Substitutions in a minibinder against UPF0235 protein DIC42_00480

Target, UPF0235 protein DIC42_00480 from Alphaproteobacteria (possibly one domain of it): MLFCPPLKDMPIKETLDGVILYIKVTPNAVKNKIGSIEAGQFHTTLKIFIQEPAVDGKANKAVIHFLQNLFNCPKNAISIQSGQLQRAKSVLITGFNAKDIIKKII

Starting binder, 82 residues: YSPSPRELYERLTRLIIEYYNLIRERIERGNQGGERELEEMFRALERIVEEVRGQLPEEQAEELQDMFEDLQVFFDENVRNQ

The site comprised the target's strand residues K13, Y22, K24, Q81, S82 and A88 to S90, along with loop residues Q41 to H43, G83, Q86 and R87. The binder met it mainly through helix 3, with Y20 reaching in from helix 1. All structures and effects on binding were computed, and none was measured. Each candidate was made from the best design so far, the incumbent, and compared with it.

1. I17L with E77M was predicted to leave binding about the same. Position 17 in helix 1 made no stable target contact as either residue. In helix 3, E77 had formed a salt bridge with the target's K13 and a hydrogen bond to its Y22. Methionine instead lay against the target's I20, Q81 and S90, while binder I16 and M67 gained contact with target F42. New packing may have offset the lost polar bonds. The starting design remained the incumbent.

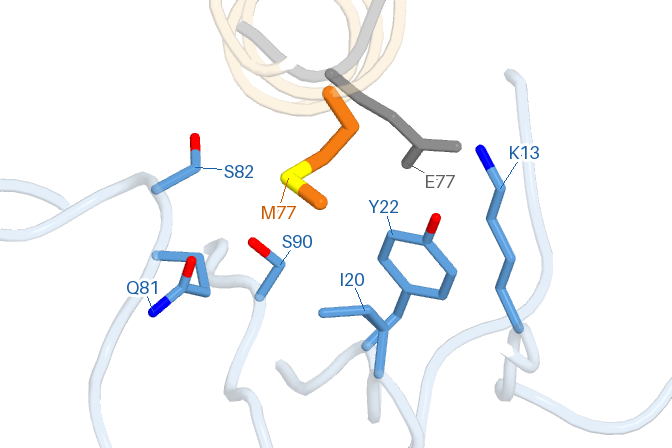
E77M, with the old side chain in gray, the new one in orange and target residues, including K13, I20, Y22, Q81 and S90, in blue. The close-ups each come from a single predicted structure, whose polar contacts are dashed; the text counts only contacts that most of the models share.

2. According to the prediction, the E77R variant bound far worse than the incumbent, and it was dropped. The complex could not be modelled reliably. Arginine put a positive charge where glutamate had paired with the target's K13, so repulsion was a plausible cause.

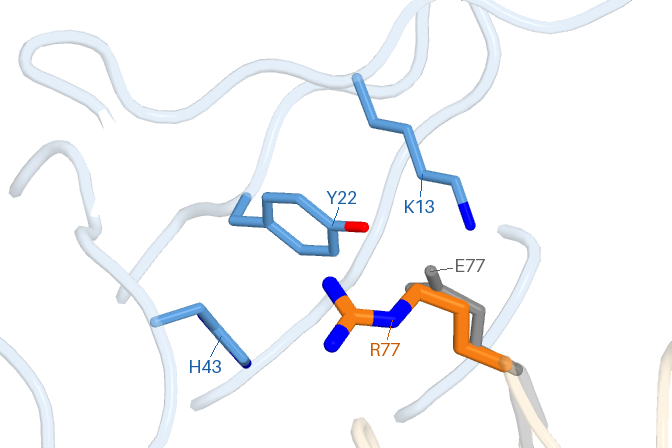
E77R laid onto the earlier design's pose, with target K13, Y22 and H43.

3. With E62D and Q72S introduced into helix 3, predicted affinity rose. The shorter acid at 62 kept its salt bridge to the target's R87. Q72 had rested against target Q86, whereas serine hydrogen-bonded to it. Binder I16 also gained contact with target F42, and D70 stopped packing against target Q41. The new hydrogen bond may have helped, but neither substitution was tested alone. This pair became the incumbent.

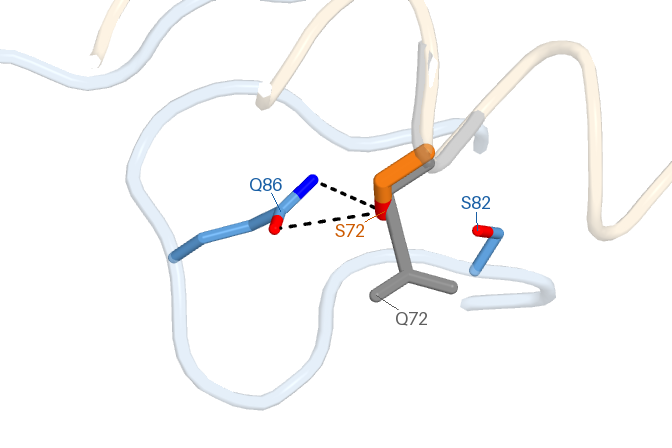
Q72S beside target S82 and Q86.

4. For I17L with E69V, the computed verdict was a large loss, and the pair was discarded. No dependable pose emerged. I17 had only grazed the target's Q41, but E69 in helix 3 had packed against target Q86, hydrogen-bonded to it through the backbone, bonded to the backbone of R87 and A88, and formed a salt bridge with R87. Valine cannot make polar side-chain bonds and sits poorly in helices. Since I17L had been tolerated in candidate 1, E69V was the likelier cause.

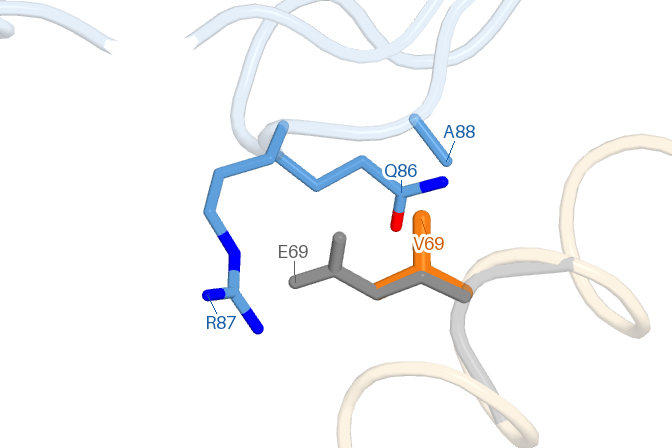
E69V laid onto the earlier design's pose, with target Q86, R87 and A88.

5. E69W with D70H was predicted to weaken binding greatly and was not kept. The model found no convincing arrangement of the two chains. Besides E69's network, the pair removed D70's salt bridge to the target's K24. Replacing two neighboring acids with rings probably matched this positively charged patch poorly.

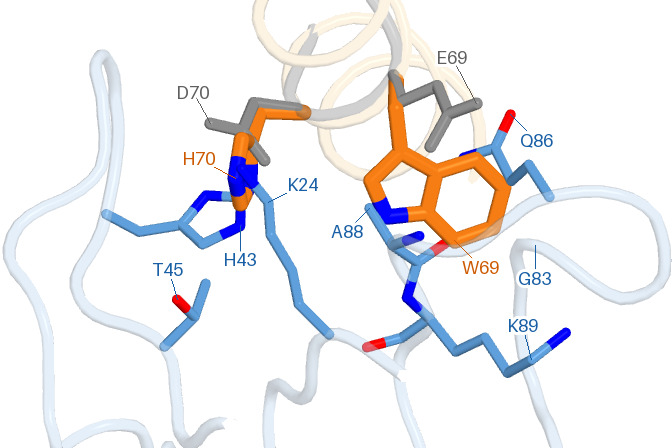
D70H and E69W laid onto the earlier design's pose, with target residues including K24, H43, Q86 and A88.

6. The N81L variant was predicted to bind better than the incumbent, and replaced it. In the loop after helix 3, both asparagine and leucine only brushed the target's Q81. The substitution stood alone and so earned the credit, though the contacts did not explain the gain.

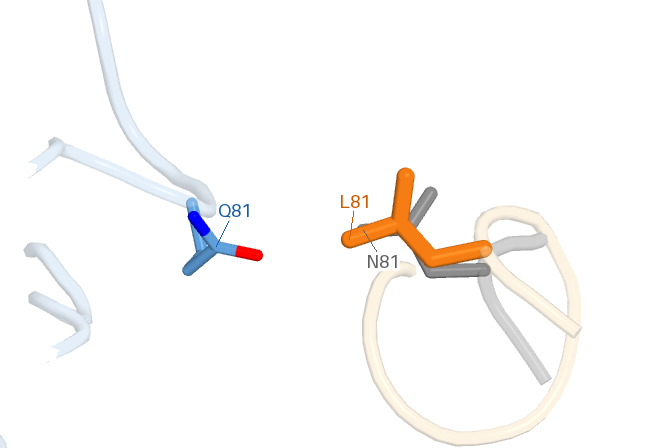
Binder N81L near target Q81.

7. With Y20A and D70S introduced, modelled affinity fell steeply, and the incumbent stayed. The binder's placement became uncertain. Its Y20 had packed against the target's F42, and D70 had paired with target K24. Serine is short and uncharged, so the missing salt bridge was a plausible cause, although the two substitutions were not separated.

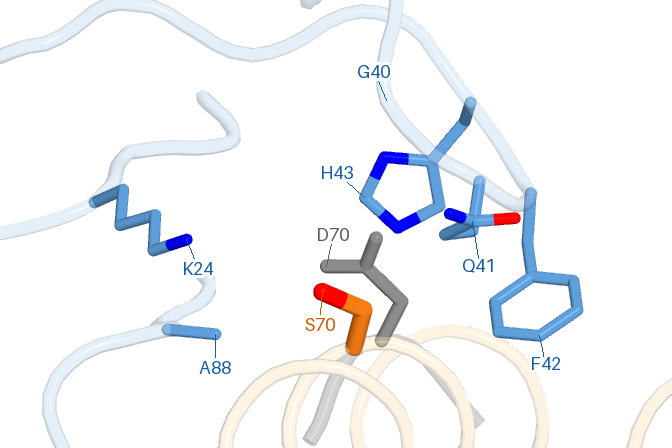
D70S with target residues including K24, Q41, F42 and H43.

8. D66E with M67L, both in helix 3, drew a predicted verdict of heavy loss and was rejected. D66 had formed a salt bridge with the target's K24, but the longer glutamate paired with target R87 instead. Leucine kept methionine's contact with target Q41 and added F42. The acid's change of partner may have cost more than the extra packing returned.

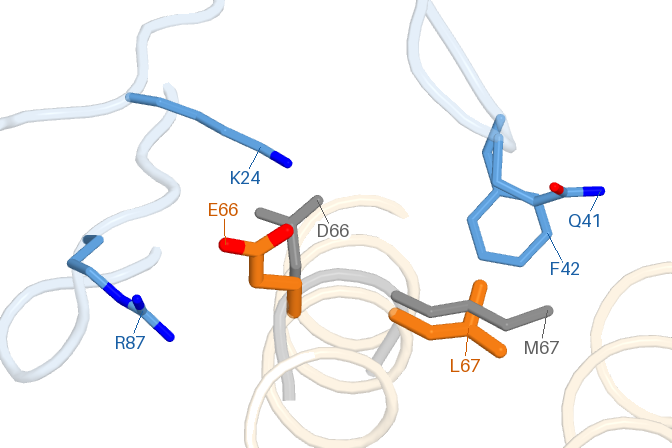
M67L and D66E with target K24, Q41, F42 and R87.

9. Y20W with L71M sharply weakened predicted binding and was set aside. Both positions, in helices 1 and 3 respectively, packed against the target's F42 before and after. Elsewhere, binder I16 lost F42 and S72 lost its hydrogen bond to target Q86, while D70 and L81 gained packing on target Q41 and Q81. The bulkier tryptophan may have shifted how the binder sat.

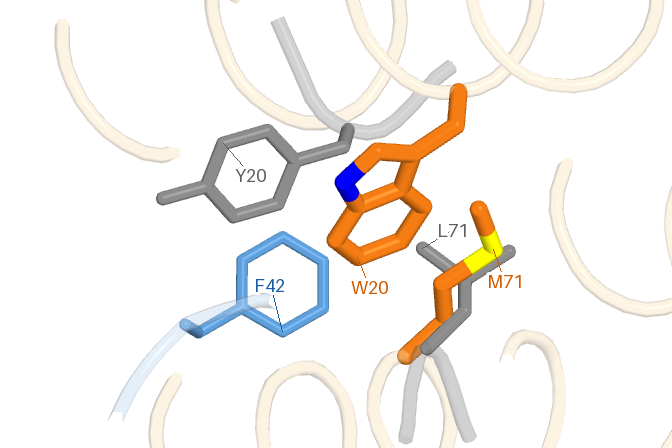
Y20W and L71M around target F42, with the old binder laid onto the new pose.

10. According to the prediction, the variant with R80Y and L81F bound far worse, so the incumbent stood. R80, at the end of helix 3, had lightly touched the target's Q81, and tyrosine made no lasting contact. Phenylalanine skimmed Q81 much as leucine had. Binder S72 again lost its bond to target Q86, but these small changes hardly explained so large a drop.

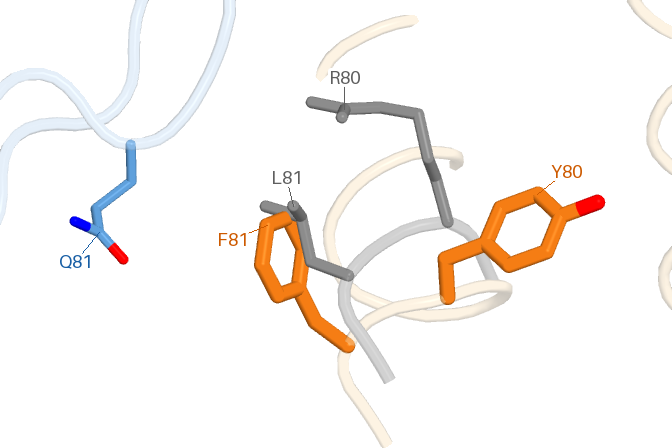
Binder L81F and R80Y near target Q81.

11. With E69K and L71F introduced, computed affinity fell a long way, and the pair was not carried forward. No trustworthy pose was found. L71 had packed against the target's F42, and phenylalanine preserved that hydrophobic character. Lysine, however, reversed the charge facing target R87, making it the more likely culprit.

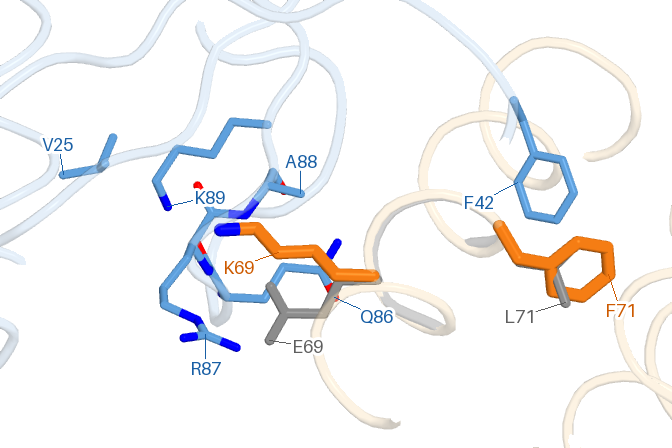
E69K and L71F laid onto the earlier design's pose, with target residues including F42, Q86, R87 and A88.

12. For Y20A with L71F, the predicted verdict was a gain, giving a new incumbent. Both new side chains still packed against the target's F42, and binder F74 joined them. Shrinking position 20 may have made room for the ring at 71, letting aromatic residues gather around F42. Each substitution had appeared in an earlier loss, so this result cast more suspicion on their partners there, D70S and E69K.

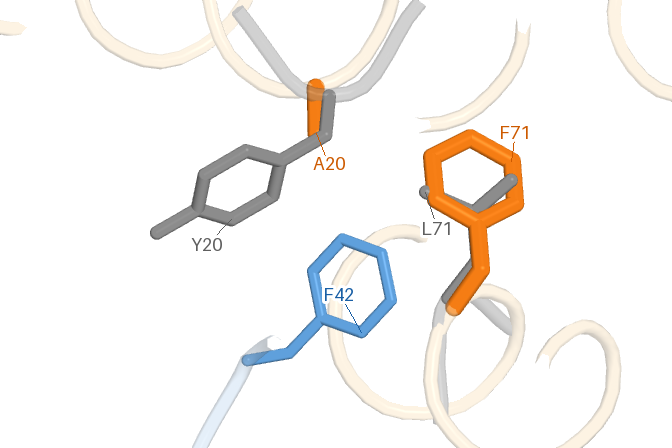
Y20A and L71F around target F42.

13. E28A with R29S had essentially no predicted effect on binding and was not adopted. Neither helix 1 position held a contact with the target before or after, which probably explained why their charges were dispensable.

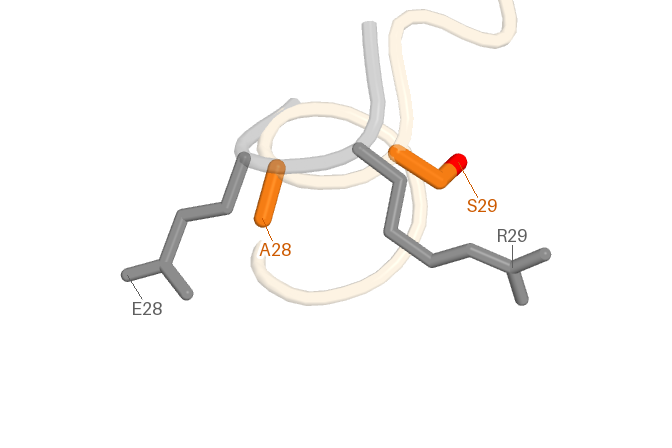
E28A and R29S, with no target residue close enough to be drawn.

14. The L12G variant was predicted to bind about as well as the incumbent, which stayed. This helix 1 position made no persistent target contact with either residue. Glycine generally destabilizes helices, so the result should not be read as evidence that folding was unharmed.

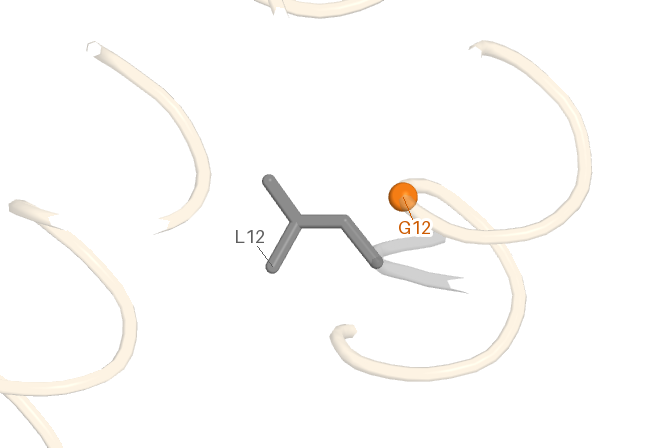
L12G, with no target residue near enough to be shown.

15. With E39K in helix 2 and N78H in helix 3, predicted affinity dropped greatly, and both were discarded. Neither position contacted the target steadily, before or after, and binder R24 gained packing against target F42. The contacts left the loss unexplained.

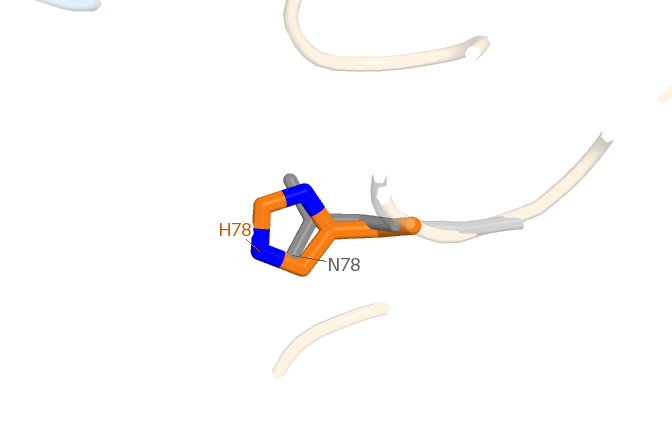
N78H, with no target residue within drawing range.

16. D66G with D70N returned a computed verdict of large loss and was dropped. The chains had no reliable pose. Both aspartates had formed salt bridges with the target's K24, and D70 had also packed against target F42. Asparagine resembles aspartate in shape but lacks its charge, so losing both of K24's acidic partners was a likely reason, perhaps compounded by glycine loosening helix 3.

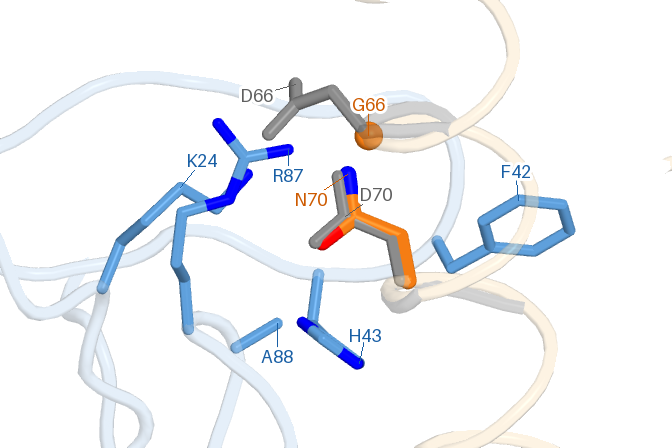
D70N and D66G laid onto the earlier design's pose, with target residues including K24, F42 and R87.

17. F71W was predicted to weaken binding, and phenylalanine was retained. Tryptophan still packed against the target's F42, but binder M67 lost that contact and V73 lost target H43, while D66 gained a salt bridge to target R87. The larger ring seemed to disturb the packing of its neighbors.

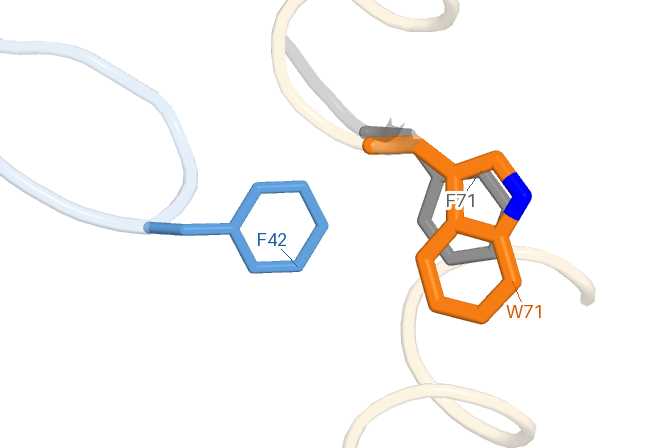
F71W against target F42.

18. According to the prediction, the variant with E69G and E77D bound worse, and it was not kept. Aspartate preserved glutamate's contacts with the target's K13 and Y22, whereas glycine retained only the backbone hydrogen bond to target Q86. Binder D62 lost target R87 and S72 lost Q86, although D66 picked up R87, and binder R24 and F74 gained contacts with target F42 and H43, respectively. The missing E69 side chain was the likelier cause. A pose survived here, suggesting that the earlier replacements at 69, or their partners, did harm beyond removing the acid.

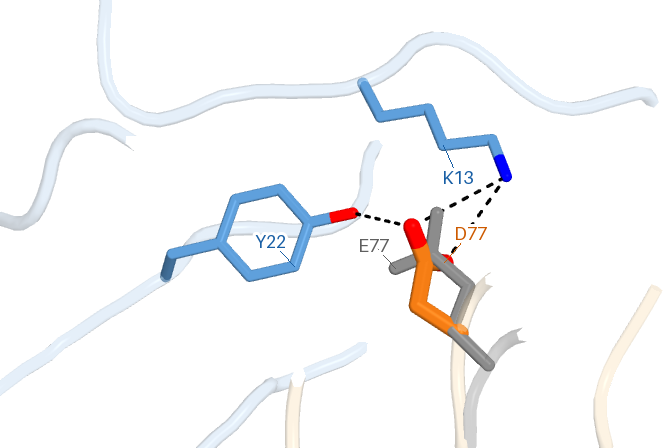
E77D with target K13 and Y22.

The best design overall was candidate 12, carrying Y20A, E62D, L71F, Q72S and N81L. It was predicted to bind far better than the start, with a confidently modelled interface.

Final binder: YSPSPRELYERLTRLIIEYANLIRERIERGNQGGERELEEMFRALERIVEEVRGQLPEEQADELQDMFEDFSVFFDENVRLQ

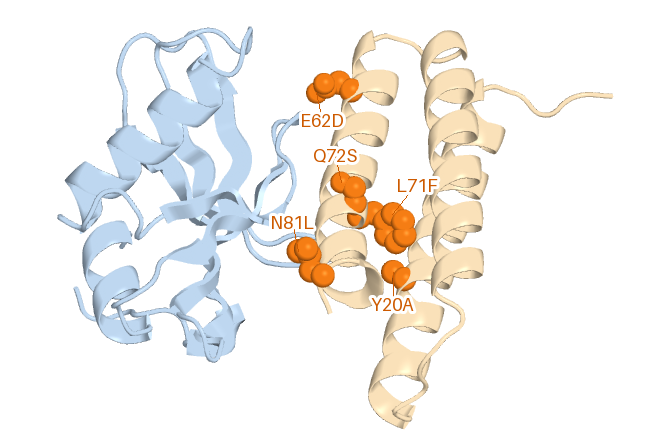
The final complex, with the target in pale blue, the binder in pale orange and the side chains that differ from the start as orange spheres.

For this target, the predictions favored an acidic face on binder helix 3: D62 and E69 toward the target's R87, and D66 and D70 toward its K24. Every candidate that altered 66, 69 or 70 fared worse, though each carried a second substitution. Binder E77 suited target K13 and Y22; methionine was tolerated there alongside I17L, but arginine was strongly disfavored.

Around the target's F42, the predictions favored hydrophobic side chains of matched size, with a small A20 paired with F71 and supported by M67 and F74. Binder V73 packed against target Y22, H43, A88 and K89, and D76 hydrogen-bonded to target S82, though neither was varied. A small polar S72 facing target Q86 and a leucine at binder position 81 completed the preferred set. The changes to avoid were positive charge at 69 or 77, removal of the acids facing K24, and tryptophan at 71 or, more tentatively, at 20.